# Interface mutations in a nanobody against a DUF4440 domain-containing protein

The target is a DUF4440 domain-containing protein from Geodermatophilaceae.

Target sequence: MARSDIDALNQTFEQGLEKGDADMVASVYAPDARLFPPGSDVVEGSAIRDFWQGAIDSGMGGGLETESLEEHGDIAVEQGRYVLRAAGDVVERGKYVVVHRQQPDGTWRFGLDIWNSSDPSASPA

Starting nanobody, numbered sequentially along the chain: EVQLVESGGGVVQPGGSLRLSCAASGFTVSLVILYWYRQAAGIERELIASISRLGKTYYVDSVKGRFTISRDNSENTMYLQMNSLRAEDTGLYYCAKPRSPWNFWFGGPDEDLLVWGQGTLVTVSS

Co-folded model of the target and the binder:
Amino acid sequence: MARSDIDALNQTFEQGLEKGDADMVASVYAPDARLFPPGSDVVEGSAIRDFWQGAIDSGMGGGLETESLEEHGDIAVEQGRYVLRAAGDVVERGKYVVVHRQQPDGTWRFGLDIWNSSDPSASPA
Amino acid sequence: EVQLVESGGGVVQPGGSLRLSCAASGFTVSLVILYWYRQAAGIERELIASISRLGKTYYVDSVKGRFTISRDNSENTMYLQMNSLRAEDTGLYYCAKPRSPWNFWFGGPDEDLLVWGQGTLVTVSS
Repeated sequence: MARSDIDALNQTFEQGLEKGDADMVASVYAPDARLFPPGSDVVEGSAIRDFWQGAIDSGMGGGLETESLEEHGDIAVEQGRYVLRAAGDVVERGKYVVVHRQQPDGTWRFGLDIWNSSDPSASPA
Repeated sequence: EVQLVESGGGVVQPGGSLRLSCAASGFTVSLVILYWYRQAAGIERELIASISRLGKTYYVDSVKGRFTISRDNSENTMYLQMNSLRAEDTGLYYCAKPRSPWNFWFGGPDEDLLVWGQGTLVTVSS
């Protein structure tokens, strides 16, 4: 089942961020993967590692929570939520969609990765 | 609302020092990467220094060893200490922050992805 493989990929991603290991974070992405970050053009190729290295260097932390997963042959669509933290403080809550692609060797990788903020414009109390 | 207000500019002699301040409101300075840019007359703005959420700093070669970026979290203010000033340091100095927490490049994103202050003028002349 793709769910357990995708859970393992998300674990590797989170551990890479926690350890400050951009190579580990980048390892979850397919060779032709693309990121769609807010306020940025599309990120692909070796720039994916550089993107996550920048996040690590800036002190990004937080967590992910999968809300749904729909498997369609060699593609699985995951929707989830994230919390972005800096110095322990929540700076953004948001949601993501990841299209996972099954590779020729049968392993699963992130293929398309898009996310954006769910926060209202006004600050909480 | 997000605001950045620079101060501390003025006229100094070559070899002198100035300390610029960037007072922030509407966000917390320790939770974002912050930048100093400068603009000489007739030239595009150039990044000169940045400071990450973790306090890691970066400088362009022309100011390394002479300028120090810092911040004071209790005052929600970023600083630029400028020592050994030269005539070529003359210009408008701007502080900036990214519009998105996902823009954290030490070399700065495209300028339209930044929120800017109004600038403070530094003139180095004898």

Every structure and binding outcome described here comes from computation rather than experiment.

(1) The interaction between the target and the Tyr58Asn mutant is predicted to be essentially unaffected. Binder position 58 lies in CDR2, and neither the aromatic ring nor the smaller amide makes a lasting contact with the target, which probably explains the tolerance. The starting design remains the reference.

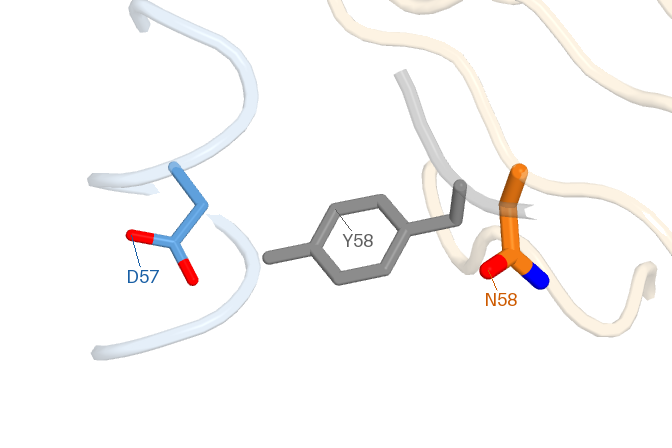
Tyr58Asn is shown with target Asp57, with the old side chain in gray, the new one in orange and the target in blue. Each close-up shows one of several predicted models, with close polar atoms joined by dashes; the discussion ignores those that don't recur across predictions.

(2) The Ser52Tyr/Ser100Val mutant is flagged for a predicted loss of affinity. In the reference, binder Ser52 in CDR2 grazes target Asp57 and Ser58, while binder Ser100 in CDR3 grazes target Pro38. The mutant cannot be placed reliably on the target. Larger side chains may crowd these close approaches, but the two effects cannot be separated, and neither mutation is kept.

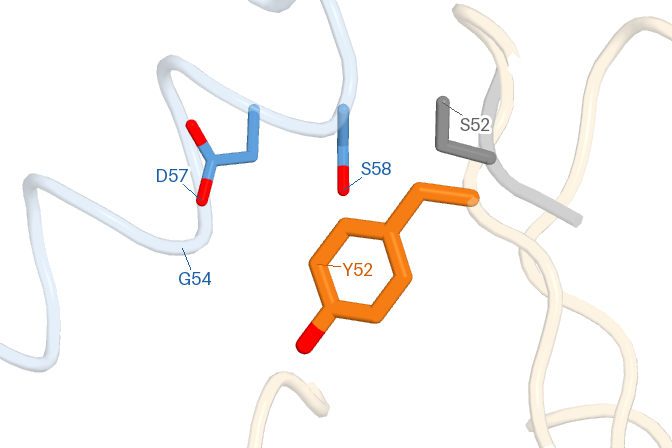
Ser52Tyr is shown with target Gly54, Asp57 and Ser58.

(3) The Trp102Gln/Trp105Asn mutant shows poorer predicted binding. Binder Trp102 in CDR3 nestles among target Pro38, Phe51, Trp52, Met60, Tyr82, Leu84 and Trp115 and forms a hydrogen bond to target Glu92. Binder Trp105, in the same loop, rests against target Phe51. With both rings replaced by small polar amides, no dependable binding mode emerges, plausibly because too little nonpolar surface remains to cover this largely hydrophobic site. The reference keeps both tryptophans.

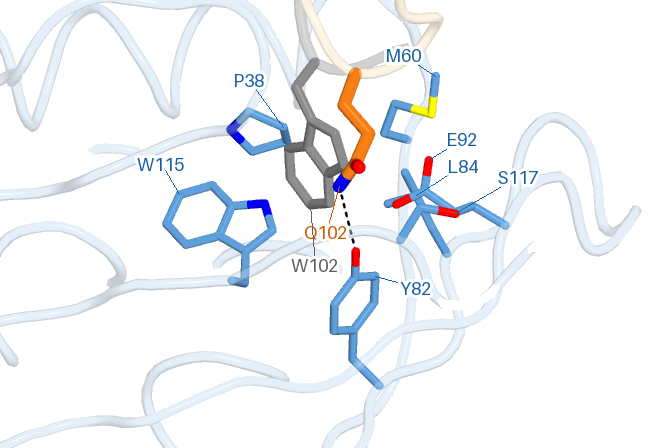
Trp102Gln is shown with target Pro38, Met60, Tyr82, Leu84, Glu92 and Trp115.

(4) Mutant Trp102Val is computed to be affinity-lowering. Valine is hydrophobic, but it lacks both the reach of the indole ring and the NH that can bond to target Glu92. The mutant has no well-defined position on the target, suggesting that hydrophobicity alone is insufficient here. The reference is unchanged.

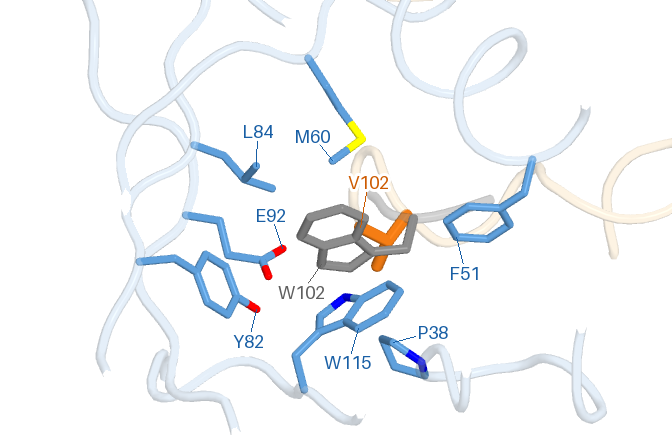
Trp102Val is shown with target Pro38, Phe51, Met60, Tyr82, Leu84, Glu92 and Trp115.

(5) The interaction between the target and the Leu31Trp/Phe104Arg mutant is predicted to suffer. Binder Leu31 in CDR1 lies against target Ala86 and Val91. Binder Phe104 in CDR3 covers target Phe51, Gly54, Ala55 and Ser58 on a helix, along with nearby Met60. The mutant's placement is uncertain. A flexible, charged arginine may suit that helix face poorly, or tryptophan may be too bulky at position 31. Both mutations are dropped.

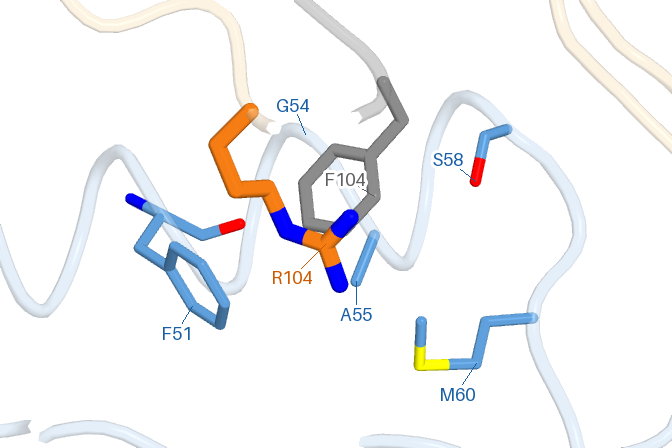
Phe104Arg, laid onto the reference pose, is shown with target Phe51, Gly54, Ala55, Ser58 and Met60.

(6) Arg53Tyr is flagged as making little difference to predicted affinity. Binder Arg53 in CDR2 leans on target Ser58, whereas tyrosine contacts target Ala86 and Ala87 and hydrogen-bonds to the Ala86 backbone. Binder Phe104 also loses its contact with target Ser58. The gains and losses may offset each other, and the reference retains Arg53.

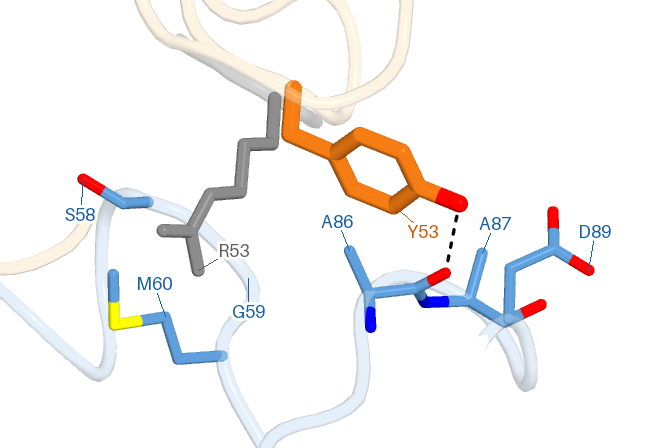
Arg53Tyr is shown with target Ser58, Ala86 and Ala87.

(7) The Leu54Asn mutant shows about the same predicted binding. Binder Leu54 in CDR2 sits against target Gly59, while asparagine instead forms a hydrogen bond to the backbone of target Asp57. A small nonpolar contact appears to be traded for a polar one of similar value. The mutation is not carried forward.

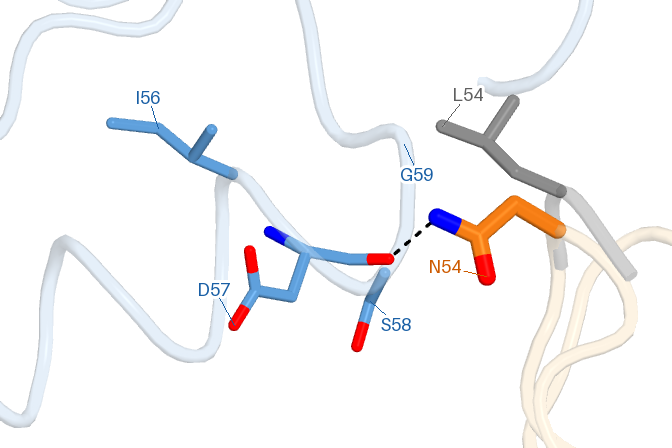
Leu54Asn is shown with target Ile56, Asp57, Ser58 and Gly59.

(8) Mutant Trp105Tyr is computed to be affinity-preserving. The smaller ring does not sustain the contact that binder Trp105 makes with target Phe51, so that contact probably contributes little in this background. The reference stays as it is.

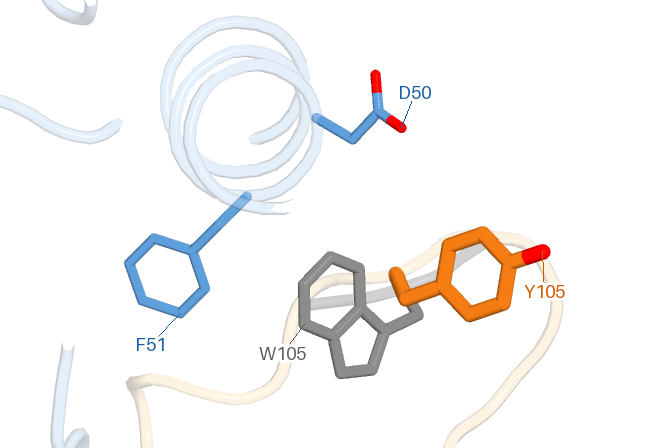
Trp105Tyr is shown with target Asp50 and Phe51.

(9) The modelled interaction between the target and the Trp102Phe mutant weakens. Phenylalanine keeps an aromatic ring, yet no reliable complex is obtained. It likely fills less of the space among target Tyr82, Leu84, Trp115 and their neighbors, and it cannot donate a side-chain hydrogen bond to target Glu92. Binder Trp102 is retained.

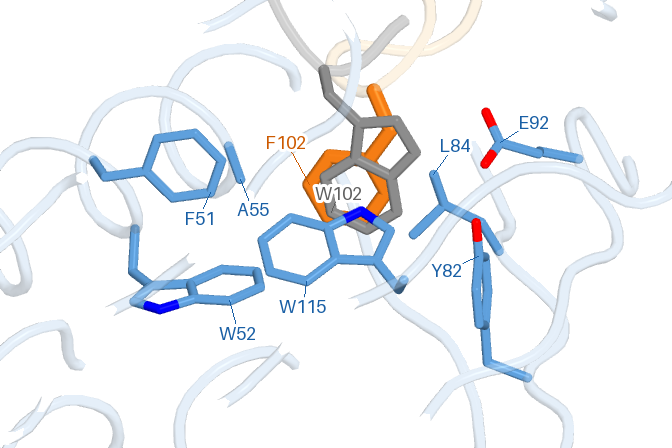
Trp102Phe is shown with target Phe51, Trp52, Tyr82, Leu84, Glu92 and Trp115.

(10) Phe104Ser is flagged for an expected drop in affinity. The small target residues Gly54 and Ala55 plausibly leave a flat patch of helix on which a phenyl ring can lie. Serine is too short and polar to cover such a patch, and the mutant's binding mode is unresolved. The reference keeps Phe104.

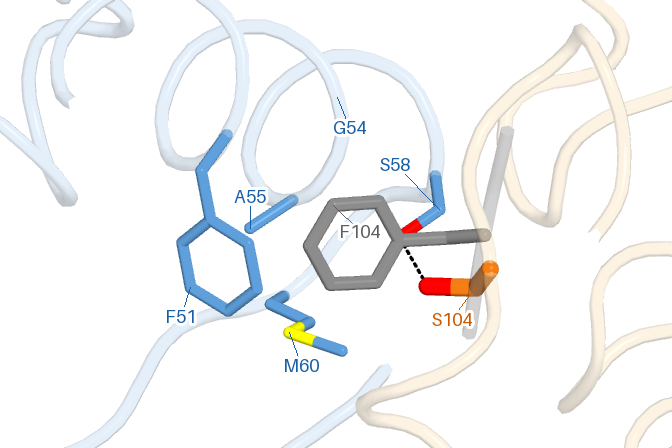
Phe104Ser is shown with target Phe51, Gly54, Ala55, Ser58 and Met60.

(11) The Leu31Ser/Arg53Pro mutant shows better predicted binding. Binder Ser31 keeps the leucine's contact with target Val91 but gives up target Ala86. Binder Pro53 picks up that alanine while still touching target Ser58. Proline may stiffen CDR2 in a suitable shape, since reaching target Ala86 brings no net gain with tyrosine at this position. Neither mutation is tested alone, however, so the credit belongs to the pair. This mutant becomes the reference.

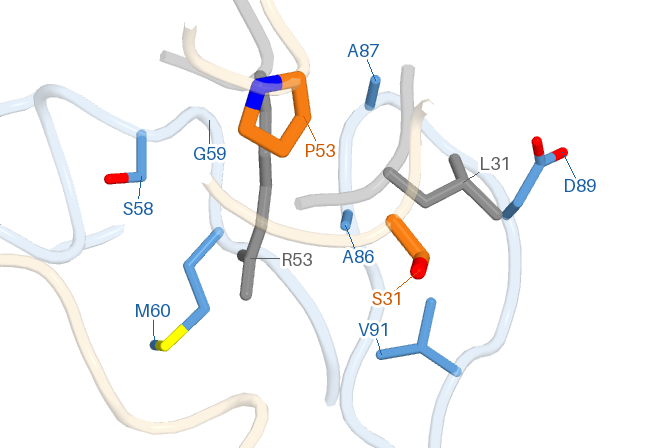
Arg53Pro and Leu31Ser are shown with target Ser58, Ala86 and Val91.

(12) Mutant Leu54Ser/Trp102Leu is computed to be strongly affinity-lowering. In the new reference, binder Leu54 contacts target Ser58 and Gly59. Binder Trp102 keeps its hydrogen bond and its packing partners, apart from target Phe51. The mutant cannot be positioned with confidence. Loss of the indole is a likely cause, given the single mutants at 102, although Ser54 may add to the cost. Neither mutation is adopted.

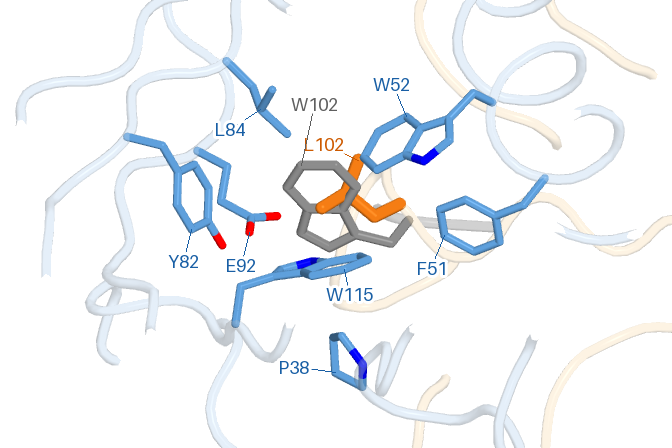
Trp102Leu is shown with target Pro38, Trp52, Tyr82, Leu84, Glu92 and Trp115.

(13) The interaction between the target and the Ser52Arg/Trp102Tyr mutant is predicted to suffer greatly. In principle, arginine could pair with target Asp57, which binder Ser52 only brushes, and tyrosine could take over the hydrogen bond to target Glu92. No trustworthy complex is found to support either idea. Tyrosine's different shape or arginine's bulk may be responsible, and the reference stands.

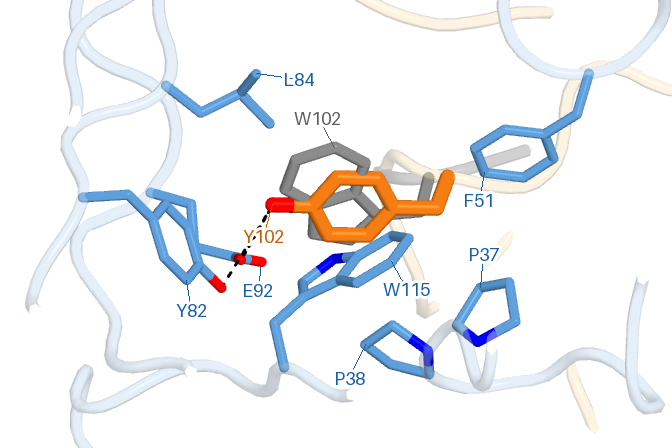
Trp102Tyr is shown with target Pro38, Phe51, Tyr82, Leu84, Glu92 and Trp115.

(14) Ser52Asn is flagged for a large predicted gain in affinity. Where serine only skims target Asp57 and Ser58, asparagine forms a hydrogen bond to the Asp57 backbone. Its amide seems long enough to bridge the gap without the bulk of tyrosine or arginine. Elsewhere, binder Trp102 regains target Phe51 and binder Trp105 gains target Gly54. There are also losses: binder Ser31 leaves target Val91, binder Lys56 loses a salt bridge with target Asp57, and binder Ser100 loses a hydrogen bond to the target Pro38 backbone. The benefit may therefore reflect a closer fit against the helix as well as the new bond. This mutant becomes the reference.

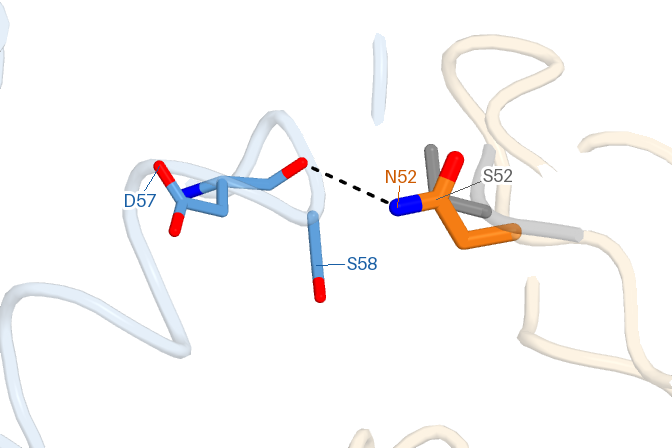
Ser52Asn is shown with target Asp57 and Ser58.

(15) The Phe104Gln mutant shows much poorer predicted binding. Glutamine still contacts target Ser58 and Met60, and its backbone hydrogen-bonds to that serine, but the ring's contacts with target Phe51, Gly54 and Ala55 disappear. Binder Trp105 also loses target Gly54. The added polar bond apparently cannot make up for uncovering the helix face, and the reference keeps Phe104.

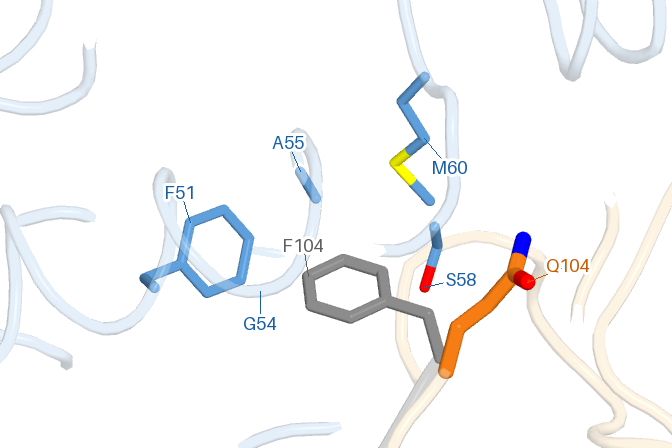
Phe104Gln is shown with target Phe51, Gly54, Ala55, Ser58 and Met60.

(16) Mutant Leu54Tyr/Trp102Arg is computed to lower affinity sharply. Tyrosine enlarges the binder side chain beside target Ser58 and Gly59, while arginine replaces the indole in the hydrophobic site. No convincing bound arrangement results. Burying a charge there would probably be costly even with target Glu92 nearby, though the share due to Tyr54 is unknown. Neither mutation is kept.

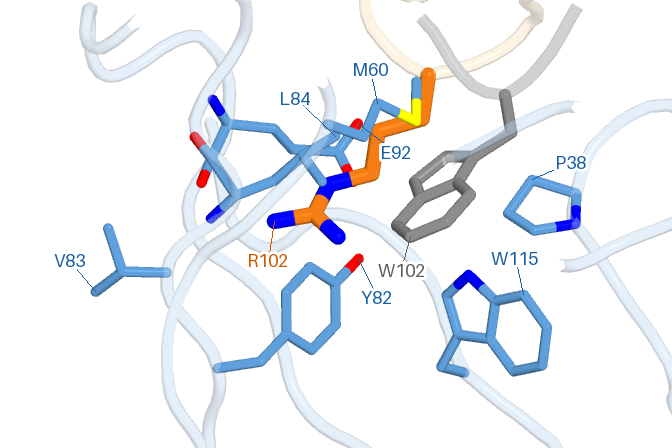
Trp102Arg, laid onto the reference pose, is shown with target Pro38, Met60, Tyr82, Leu84, Glu92 and Trp115.

The best design overall is mutant 14, which carries Leu31Ser, Ser52Asn and Arg53Pro. It is predicted to bind far better than the starting nanobody, and its interface is modelled with moderate confidence.

Final sequence: EVQLVESGGGVVQPGGSLRLSCAASGFTVSSVILYWYRQAAGIERELIASINPLGKTYYVDSVKGRFTISRDNSENTMYLQMNSLRAEDTGLYYCAKPRSPWNFWFGGPDEDLLVWGQGTLVTVSS

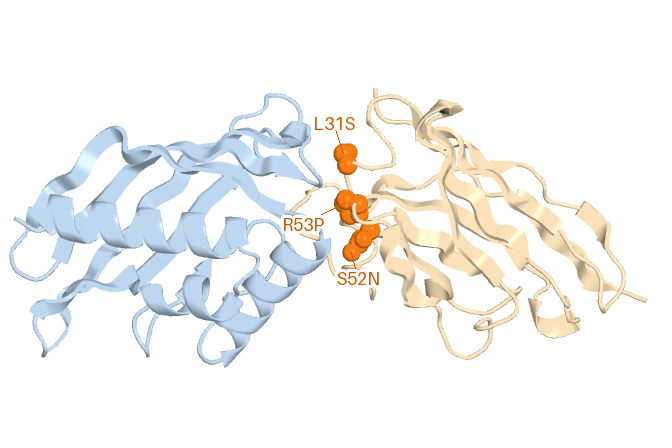
The whole final complex is shown with the target in pale blue, the binder in pale orange and the side chains from Leu31Ser, Ser52Asn and Arg53Pro as orange spheres.

Against this target, the predictions favor a binder anchored by two aromatic residues in CDR3. Position 102 calls for tryptophan, which both fills the hydrophobic site and hydrogen-bonds to target Glu92. Position 104 calls for phenylalanine, lying across the target helix at Gly54 and Ala55. In CDR2, the predictions favor asparagine at 52, bonded to the target Asp57 backbone, and proline at 53, beside target Ala86, when accompanied by serine at 31 in CDR1. Binder positions 54, 58 and 105 appear more permissive, each tolerating the one single mutation tried.

The changes to avoid are replacing binder Trp102, even with another aromatic residue, and putting a polar side chain at 104. Bulky residues at 52 and a positive charge at 104 also warrant caution, although that evidence comes only from double mutants.